The target is a zinc finger protein from Streptomyces, and the binder is an antibody Fv, a paired heavy and light variable domain.

Target sequence: MTEIVVYELDRPAAAPGGTQRRVRRVHVAPAAPGSHTVAGPRTLCGKDTFAMETTGLRPSEHPGEPWYPTEHASVACPDCDAVMEV

Starting heavy and light chains: VH: QVQLQESGPGLVKPSETLSLTCTVSGYSISSGDLWGWIRQPPGKGLEWIGSIAGGELTRYNPSLKTRVTISVDTSKNQFSLKLSSVTAADTAVYYCARAEIDDDDYGYSSTHPFDIWGQGTMVTVSS VL: QSALTQPPSASGSPGQSVTISCTGTSSDIGGYLVASWYQQHPGKAPKLMIYENSERASGVPDRFSGSKSGNTASLTVSGLQAEDEADYYCSSLLNSETLVFGGGTKLTVL

This is the structural model for those sequences.
């Protein structure tokens, strides 16, 4: 099963100075039907992905590691994490 | 009250670029919401063209993607549509619209559908 | 042709109820249909009526209701009034990059 990591971004007003750290939350979504690169419409926690940034990161390509990038571990979505552990 | 107003030429020649601007009043375009363009050919249904979220994340209808650019000008509180290489099939009423991005009770963002629309502007592609 | 299928027309008499369907395919939606509904009177911009399958937009009367079962969303208009005569469009995400509208349904009040 293919999942794709997606980023929920900070609002411009919530990230003064327009820094590169605009990732508010890291989620994971199933890939869209018939795709390896496009996320489906909803994350595993049920949020729509339309305003989220789709990454090139697929957890199945890094077995034995957390599904989220380590640089964003503090903002990994706990609801997505719970589903990934099942 | 929040208002959206489309502006631009009503007549565009084939093969040229259709260029429209949506002016937002009563609300900041920098709010982090999603801003979209939707069109409707005469007597036909609605077709989503594309949208931009947070001033940077663009999404385009795959059938139009190679011809579409959407951008934001925060200094003028405007966002724009450019559609290149137009044909008669691009004749339509063009709407701009806003979709709110809101936080739920747990602090996660969720996207609302398009709840604010401009009045629409007719663009005819003709020699 | 749209990935969301609506009947081209629907009708009812004043005071009755009418239901308009919006059906996606499992190959396009993957069972995750989350529909919005828009009303459009002639010459006017669309107006949001329902989002998240069943939530009414601000100012929308409670005689407009939405529901979903599988890949089919439904808009029900009860207590039908002459002003409800309009075109109705559903919309949904297909994936993280694509939003679609249904083909539209013309509702006639008889």

Residues are numbered sequentially along each chain as shown. Every structure and every binding outcome described here was computed; none was measured in a laboratory.

The site on the target combines three kinds of surface. Its center is nonpolar, formed by F50, A51 and M52. Around this lie basic residues, among them R11, R24, R25, R42 and K47, with acidic E8 and D48 nearby. Along one side runs a stretch rich in proline and alanine, including P41 and A39. In the starting model, heavy L34, W48 and L57 covered the nonpolar center, and heavy R59 hydrogen-bonded through its side chain to the backbone of F50 and M52. The acidic residues D103 and D104 of CDR-H3 faced the target's basic ones. The light chain covered the proline-rich side, mainly through L93 and S96 of CDR-L3.

The first variant carried heavy G55→L in CDR-H2 and heavy Y108→R in CDR-H3. G55 had made no lasting contact with the target, while Y108 lay against the target's R25, K47 and C77. The pair was predicted to be advantageous, and it became the running best. L55 now rested on the target's P12, whereas R108 only grazed K47. A nonpolar side chain meeting proline may have helped, but the two changes were not separated.

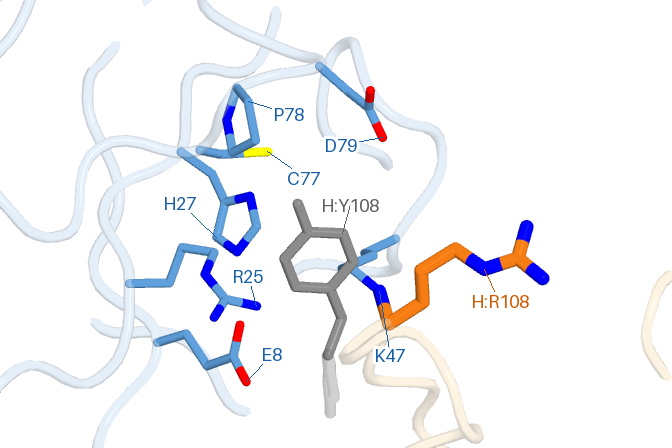
Heavy Y108→R near the target's R25, K47 and D79, with the old side chain in gray, the new one in orange and the target's residues in blue. Throughout, dashed lines are the polar contacts of just the one model drawn; a bond that most other predictions lack is treated as absent in the text.

Next came heavy I101→W and heavy G107→E, both in CDR-H3. I101 hydrogen-bonded through its backbone to the target's R11 and touched A51; G107 lay loosely near R24, R25 and K47. The pair was predicted to be tolerated, with no real gain, so the running best stood. W101 touched R11 and A51 only lightly, without the hydrogen bond, and E107 reached nothing. The contacts do not explain why so little affinity was predicted to be lost.

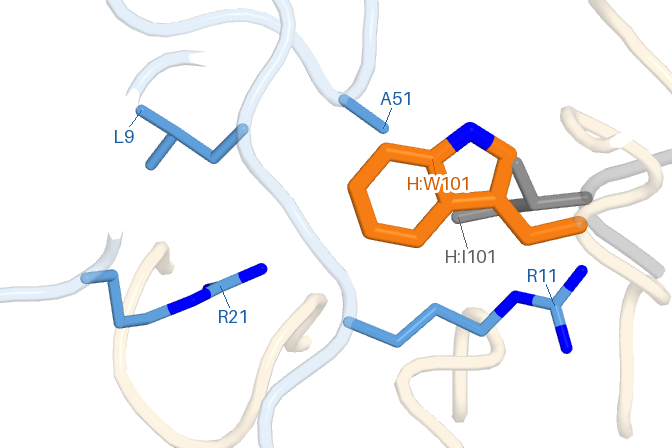
Heavy I101→W beside the target's L9, R11, R21 and A51.

A variant with a single change, light L94→I in CDR-L3, followed. L94 made only slight contact with the target's P41. Predicted affinity was essentially unchanged, and the change was not carried forward. I94 made the same slight contact, as might be expected of two nonpolar side chains of equal size at the edge of the interface.

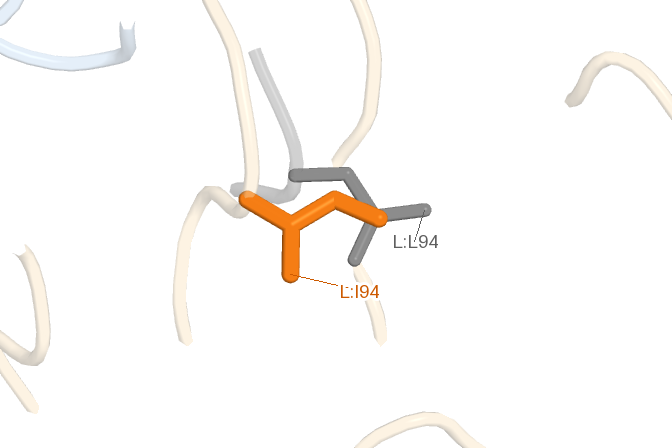
Light L94→I, with no target residue close enough to be drawn.

Heavy G107→E was then tried again, this time with light L99→R in CDR-L3. G107 still had only loose contacts, while L99 sat against the target's F50. Predicted affinity was lower, and the running best was kept. E107 again touched nothing, and R99 kept only a faint contact with F50. Elsewhere, the salt bridge between light E52 and the target's R42 disappeared. Placing a charged side chain where a nonpolar one had met an aromatic ring is a plausible cause, though the variant did not test L99→R alone.

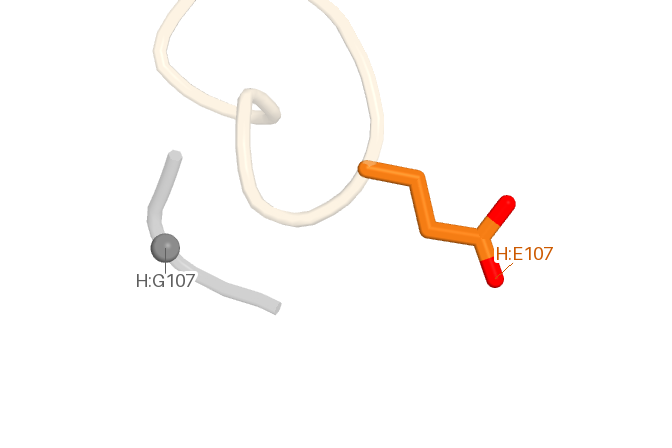
Heavy G107→E, with the old binder laid onto the new pose and no target residue close enough to be drawn.

Two neighbors in CDR-L3 changed together in light L93→Q and light L94→N. L93 lay against the target's P41, D48 and F50; L94 merely brushed P41. The pair was predicted to be strongly damaging, and it was dropped. Q93 held on to F50 but lost P41 and D48, while N94 still brushed P41. A likely reason is that a polar side chain at 93 suits this largely nonpolar surface less well than leucine.

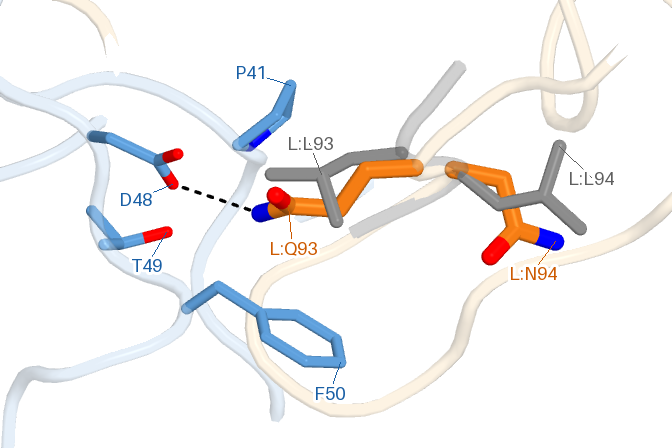
Light L93→Q and L94→N near the target's P41, D48, T49 and F50.

Another variant joined heavy S30→I in CDR-H1 to light L94→R and light S96→W in CDR-L3. S30 and L94 were both marginal, near P12 and P41 respectively. S96 was far more engaged: it hydrogen-bonded to the target's A39 through both backbone and side chain, touched T49 and hydrogen-bonded to T54. Predicted affinity was much lower, so the running best stayed. The model gave no reliable placement for the variant, and its new contacts cannot be read. Tryptophan's bulk in place of a small serine may be to blame, but the three changes were not separated.

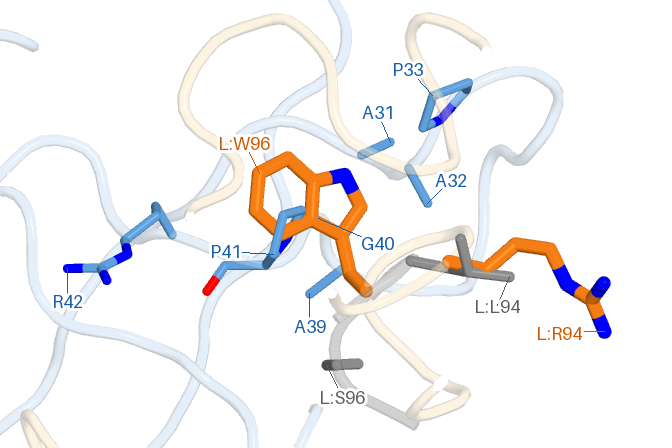
Light S96→W and L94→R, with the variant laid onto the earlier design's pose near the target's P33, A39, P41 and R42.

Heavy D103→S, in CDR-H3, was tested alone. D103 formed salt bridges with the target's R11 and R24, but it also sat close to E8, which carries the same negative charge. The change was predicted to be tolerated, neither helping nor hurting noticeably, and D103 was retained. S103 gave up both salt bridges and hydrogen-bonded to R24 through its backbone. Relief from the repulsion of E8 may have offset part of the loss.

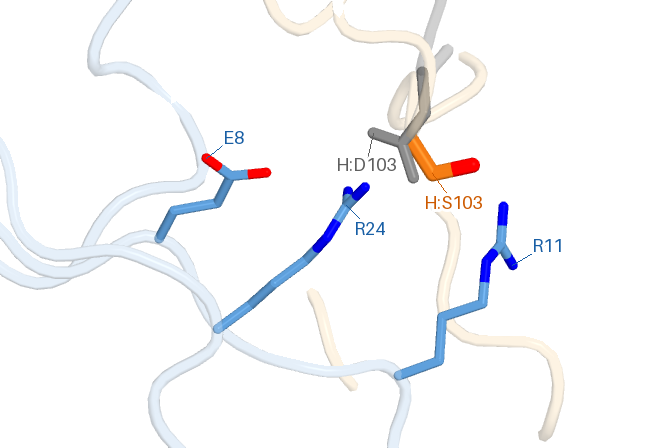
Heavy D103→S among the target's E8, R11 and R24.

Two side chains were trimmed in heavy T111→A, in CDR-H3, and light V34→A, in CDR-L1. T111 hydrogen-bonded to the target's D48 through both backbone and side chain, and V34 lay against R42. Predicted affinity hardly moved, and neither change was kept. A111 preserved the backbone hydrogen bond to D48, while A34 touched R42 only lightly. The surviving backbone bond may be why the loss of threonine's side chain was bearable.

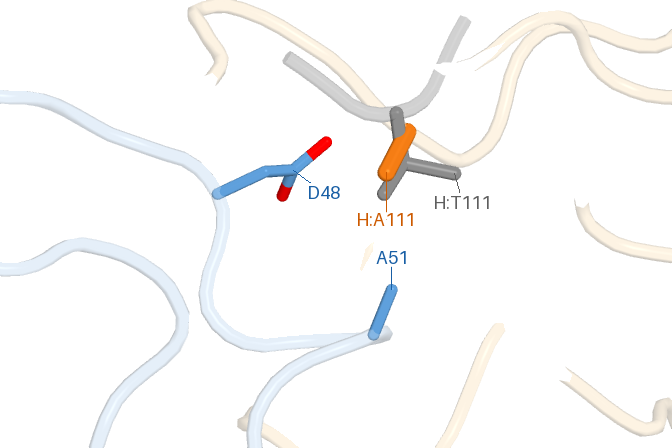
Heavy T111→A near the target's D48 and A51.

The variant after that paired heavy L57→Y in CDR-H2 with heavy S109→D in CDR-H3. L57 rested on the target's A51 and M52, and S109 hydrogen-bonded to E8 and R24. The combination was predicted to be severely damaging, and the running best remained. Y57 kept its neighbors and even added a hydrogen bond to the backbone of M52. D109 lost both of its partners and formed a salt bridge with R42 instead. Aspartate shares E8's negative charge, which may have counted against it, but the share of each change is unknown.

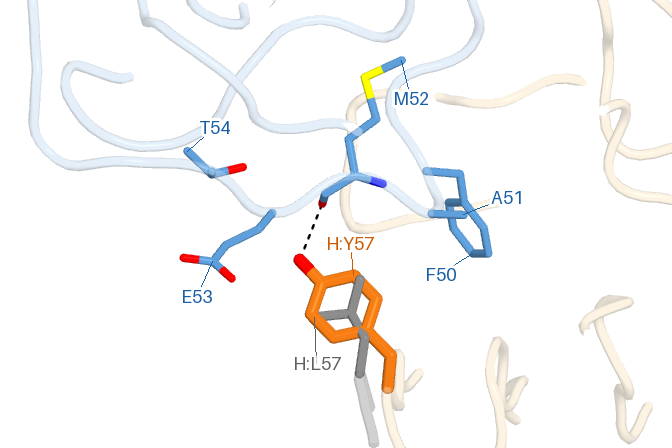
Heavy L57→Y near the target's F50, A51, M52 and E53.

Three modest changes were combined next: heavy L34→I in CDR-H1, heavy S110→T in CDR-H3 and light N53→T in CDR-L2. L34 lay against the target's F50, S110 just reached D48, and N53 touched nothing. Predicted affinity was higher, and all three were carried into a new running best. I34 touched A51 as well as F50, while T110 and T53 made no lasting contact. The added nonpolar contact at 34 is a reasonable explanation, not a proven one.

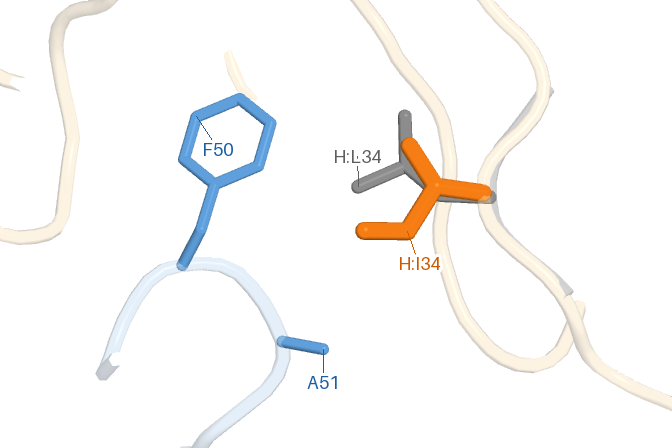
Heavy L34→I against the target's F50 and A51.

Heavy S31→Y in CDR-H1 was then joined with light S96→Y and light E97→R in CDR-L3. S31 hydrogen-bonded through its backbone to the target's R11. S96 held A39 by its hydrogen bonds and touched T49, and E97 rested on V38. This variant was predicted to be badly damaging, and it was set aside. Its placement was again unreliable, so no new contacts can be described. A large aromatic side chain at light 96 is one suspect among three.

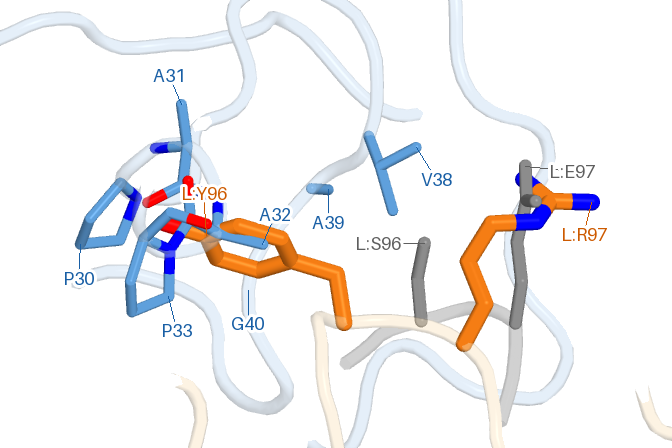
Light S96→Y and E97→R, with the variant laid onto the earlier design's pose near the target's P33, V38, A39 and G40.

Heavy E56→L in CDR-H2, heavy Y106→F in CDR-H3 and light Y32→F in CDR-L1 made up another variant. E56 formed a salt bridge with the target's R21 but lay near the like-charged E53. Y106 brushed R25, and Y32 had no settled contact in this model. The set was predicted to be neutral and was not adopted. L56 still touched R21, F106 was as marginal as before, and F32 settled on P33 and P41. Those new nonpolar contacts may have made up for the lost salt bridge.

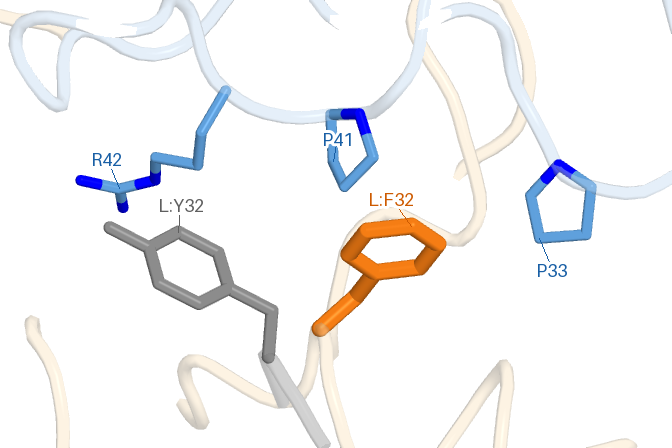
Light Y32→F near the target's P33, P41 and R42.

A lone change in CDR-H2, heavy R59→K, came next. R59 hydrogen-bonded through its side chain to the backbone of the target's F50 and M52 and lay against F50. The change was predicted to be advantageous and entered the running best. K59 kept both hydrogen bonds and added one to the backbone of T49. Nearby, E56 exchanged its salt bridge with R21 for one with R22, and both E56 and L57 now touched L9. Because nothing else was altered, the predicted gain belongs to this change, probably through the extra contacts.

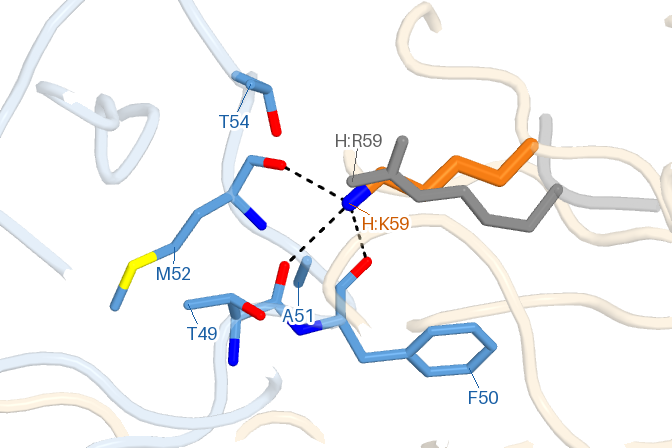
Heavy R59→K near the target's T49, F50, A51 and M52.

Heavy R108→S in CDR-H3 was combined with light L94→E in CDR-L3. In the current model, R108 lay along the target's K47 and formed a salt bridge with D79; L94 still only skimmed P41. The pair was predicted to be tolerated without benefit, and the running best was unchanged. S108 hydrogen-bonded to E8, and E94 skimmed P41 as leucine had. The new hydrogen bond may have compensated for the lost salt bridge.

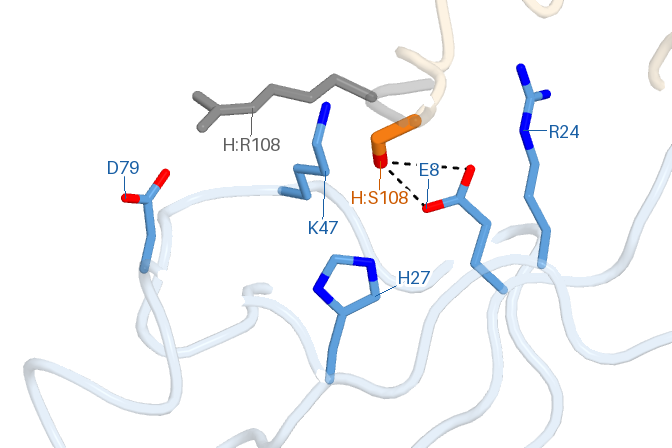
Heavy R108→S near the target's E8, R24, K47 and D79.

Heavy L55→M, in CDR-H2, revisited a position already altered. L55 rested on the target's P12. Predicted affinity stayed level, and leucine was kept. M55 rested on P12 too, which fits the exchange of one nonpolar side chain for another of similar size.

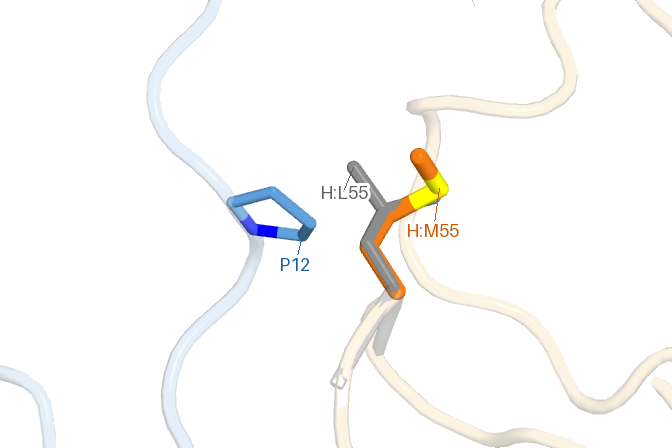
Heavy L55→M beside the target's P12.

Another variant united heavy L57→I in CDR-H2, light Y32→F in CDR-L1 and light S96→P in CDR-L3. L57 covered the target's L9, A51, M52 and E53, Y32 lay on P41, and S96 hydrogen-bonded to A39 and T54. The trio was predicted to be profoundly damaging and was rejected. I57 only skimmed the surface, F32 touched P30 and P41, and P96 kept contact with A39 and T49 but lost every hydrogen bond. Losing those bonds and the leucine's coverage together is the likely reason.

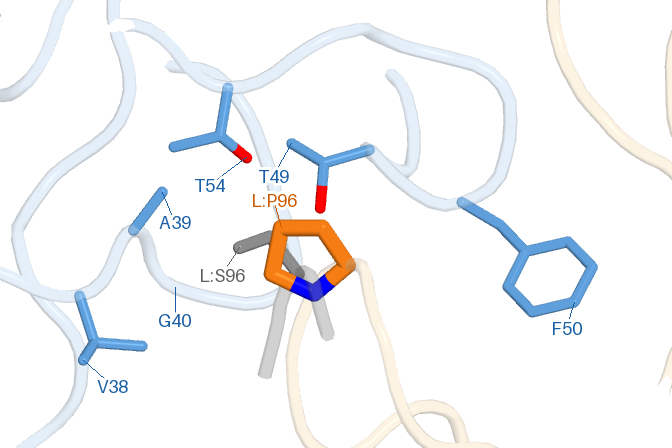
Light S96→P near the target's A39, T49, F50 and T54.

The overall best is therefore the running best set by heavy R59→K. It differs from the start by heavy L34→I, G55→L, R59→K, Y108→R and S110→T, and by light N53→T. Its predicted affinity is far higher than that of the starting design.

Final heavy and light chains: VH: QVQLQESGPGLVKPSETLSLTCTVSGYSISSGDIWGWIRQPPGKGLEWIGSIAGLELTKYNPSLKTRVTISVDTSKNQFSLKLSSVTAADTAVYYCARAEIDDDDYGRSTTHPFDIWGQGTMVTVSS VL: QSALTQPPSASGSPGQSVTISCTGTSSDIGGYLVASWYQQHPGKAPKLMIYETSERASGVPDRFSGSKSGNTASLTVSGLQAEDEADYYCSSLLNSETLVFGGGTKLTVL

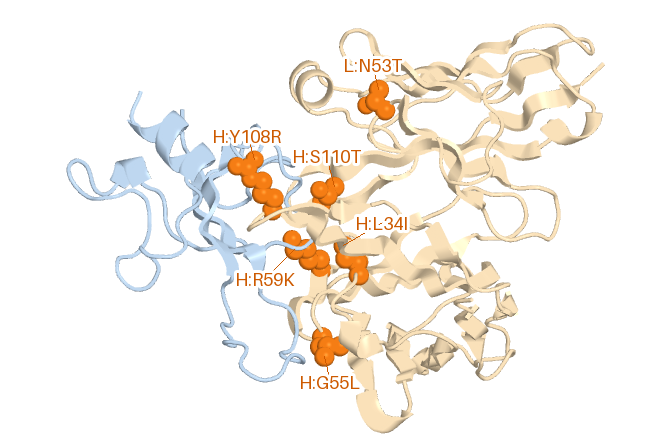
The whole final complex, with the target in pale blue, the binder in pale orange and the side chains that differ from the start as orange spheres.

For this target, the predictions favor nonpolar side chains over the F50, A51 and M52 center. Heavy 34 carries isoleucine in the best design, and heavy 57 is best left as leucine, since tyrosine and isoleucine there both appeared in strongly damaging combinations. Light 93 and 99 also seem to call for leucine, with polar or charged replacements best avoided, though neither was tested alone. Heavy 55 suits leucine or methionine against P12.

At heavy 59, lysine is the clearest preference, because its side chain can hydrogen-bond to the target's backbone and the change was tested by itself. Light 96 appears to need a small serine that can hydrogen-bond to A39: tryptophan, tyrosine and proline all occurred in strongly damaging sets, although always with other changes.

Charge deserves care rather than faith. Acidic residues can pair with the target's many basic ones, yet losing the salt bridges of heavy D103 was predicted to cost little, and an aspartate at heavy 109, near E8, is a doubtful choice. Heavy 108 accepted serine in place of arginine, and light 94 accepted isoleucine, so both look like places with room to vary.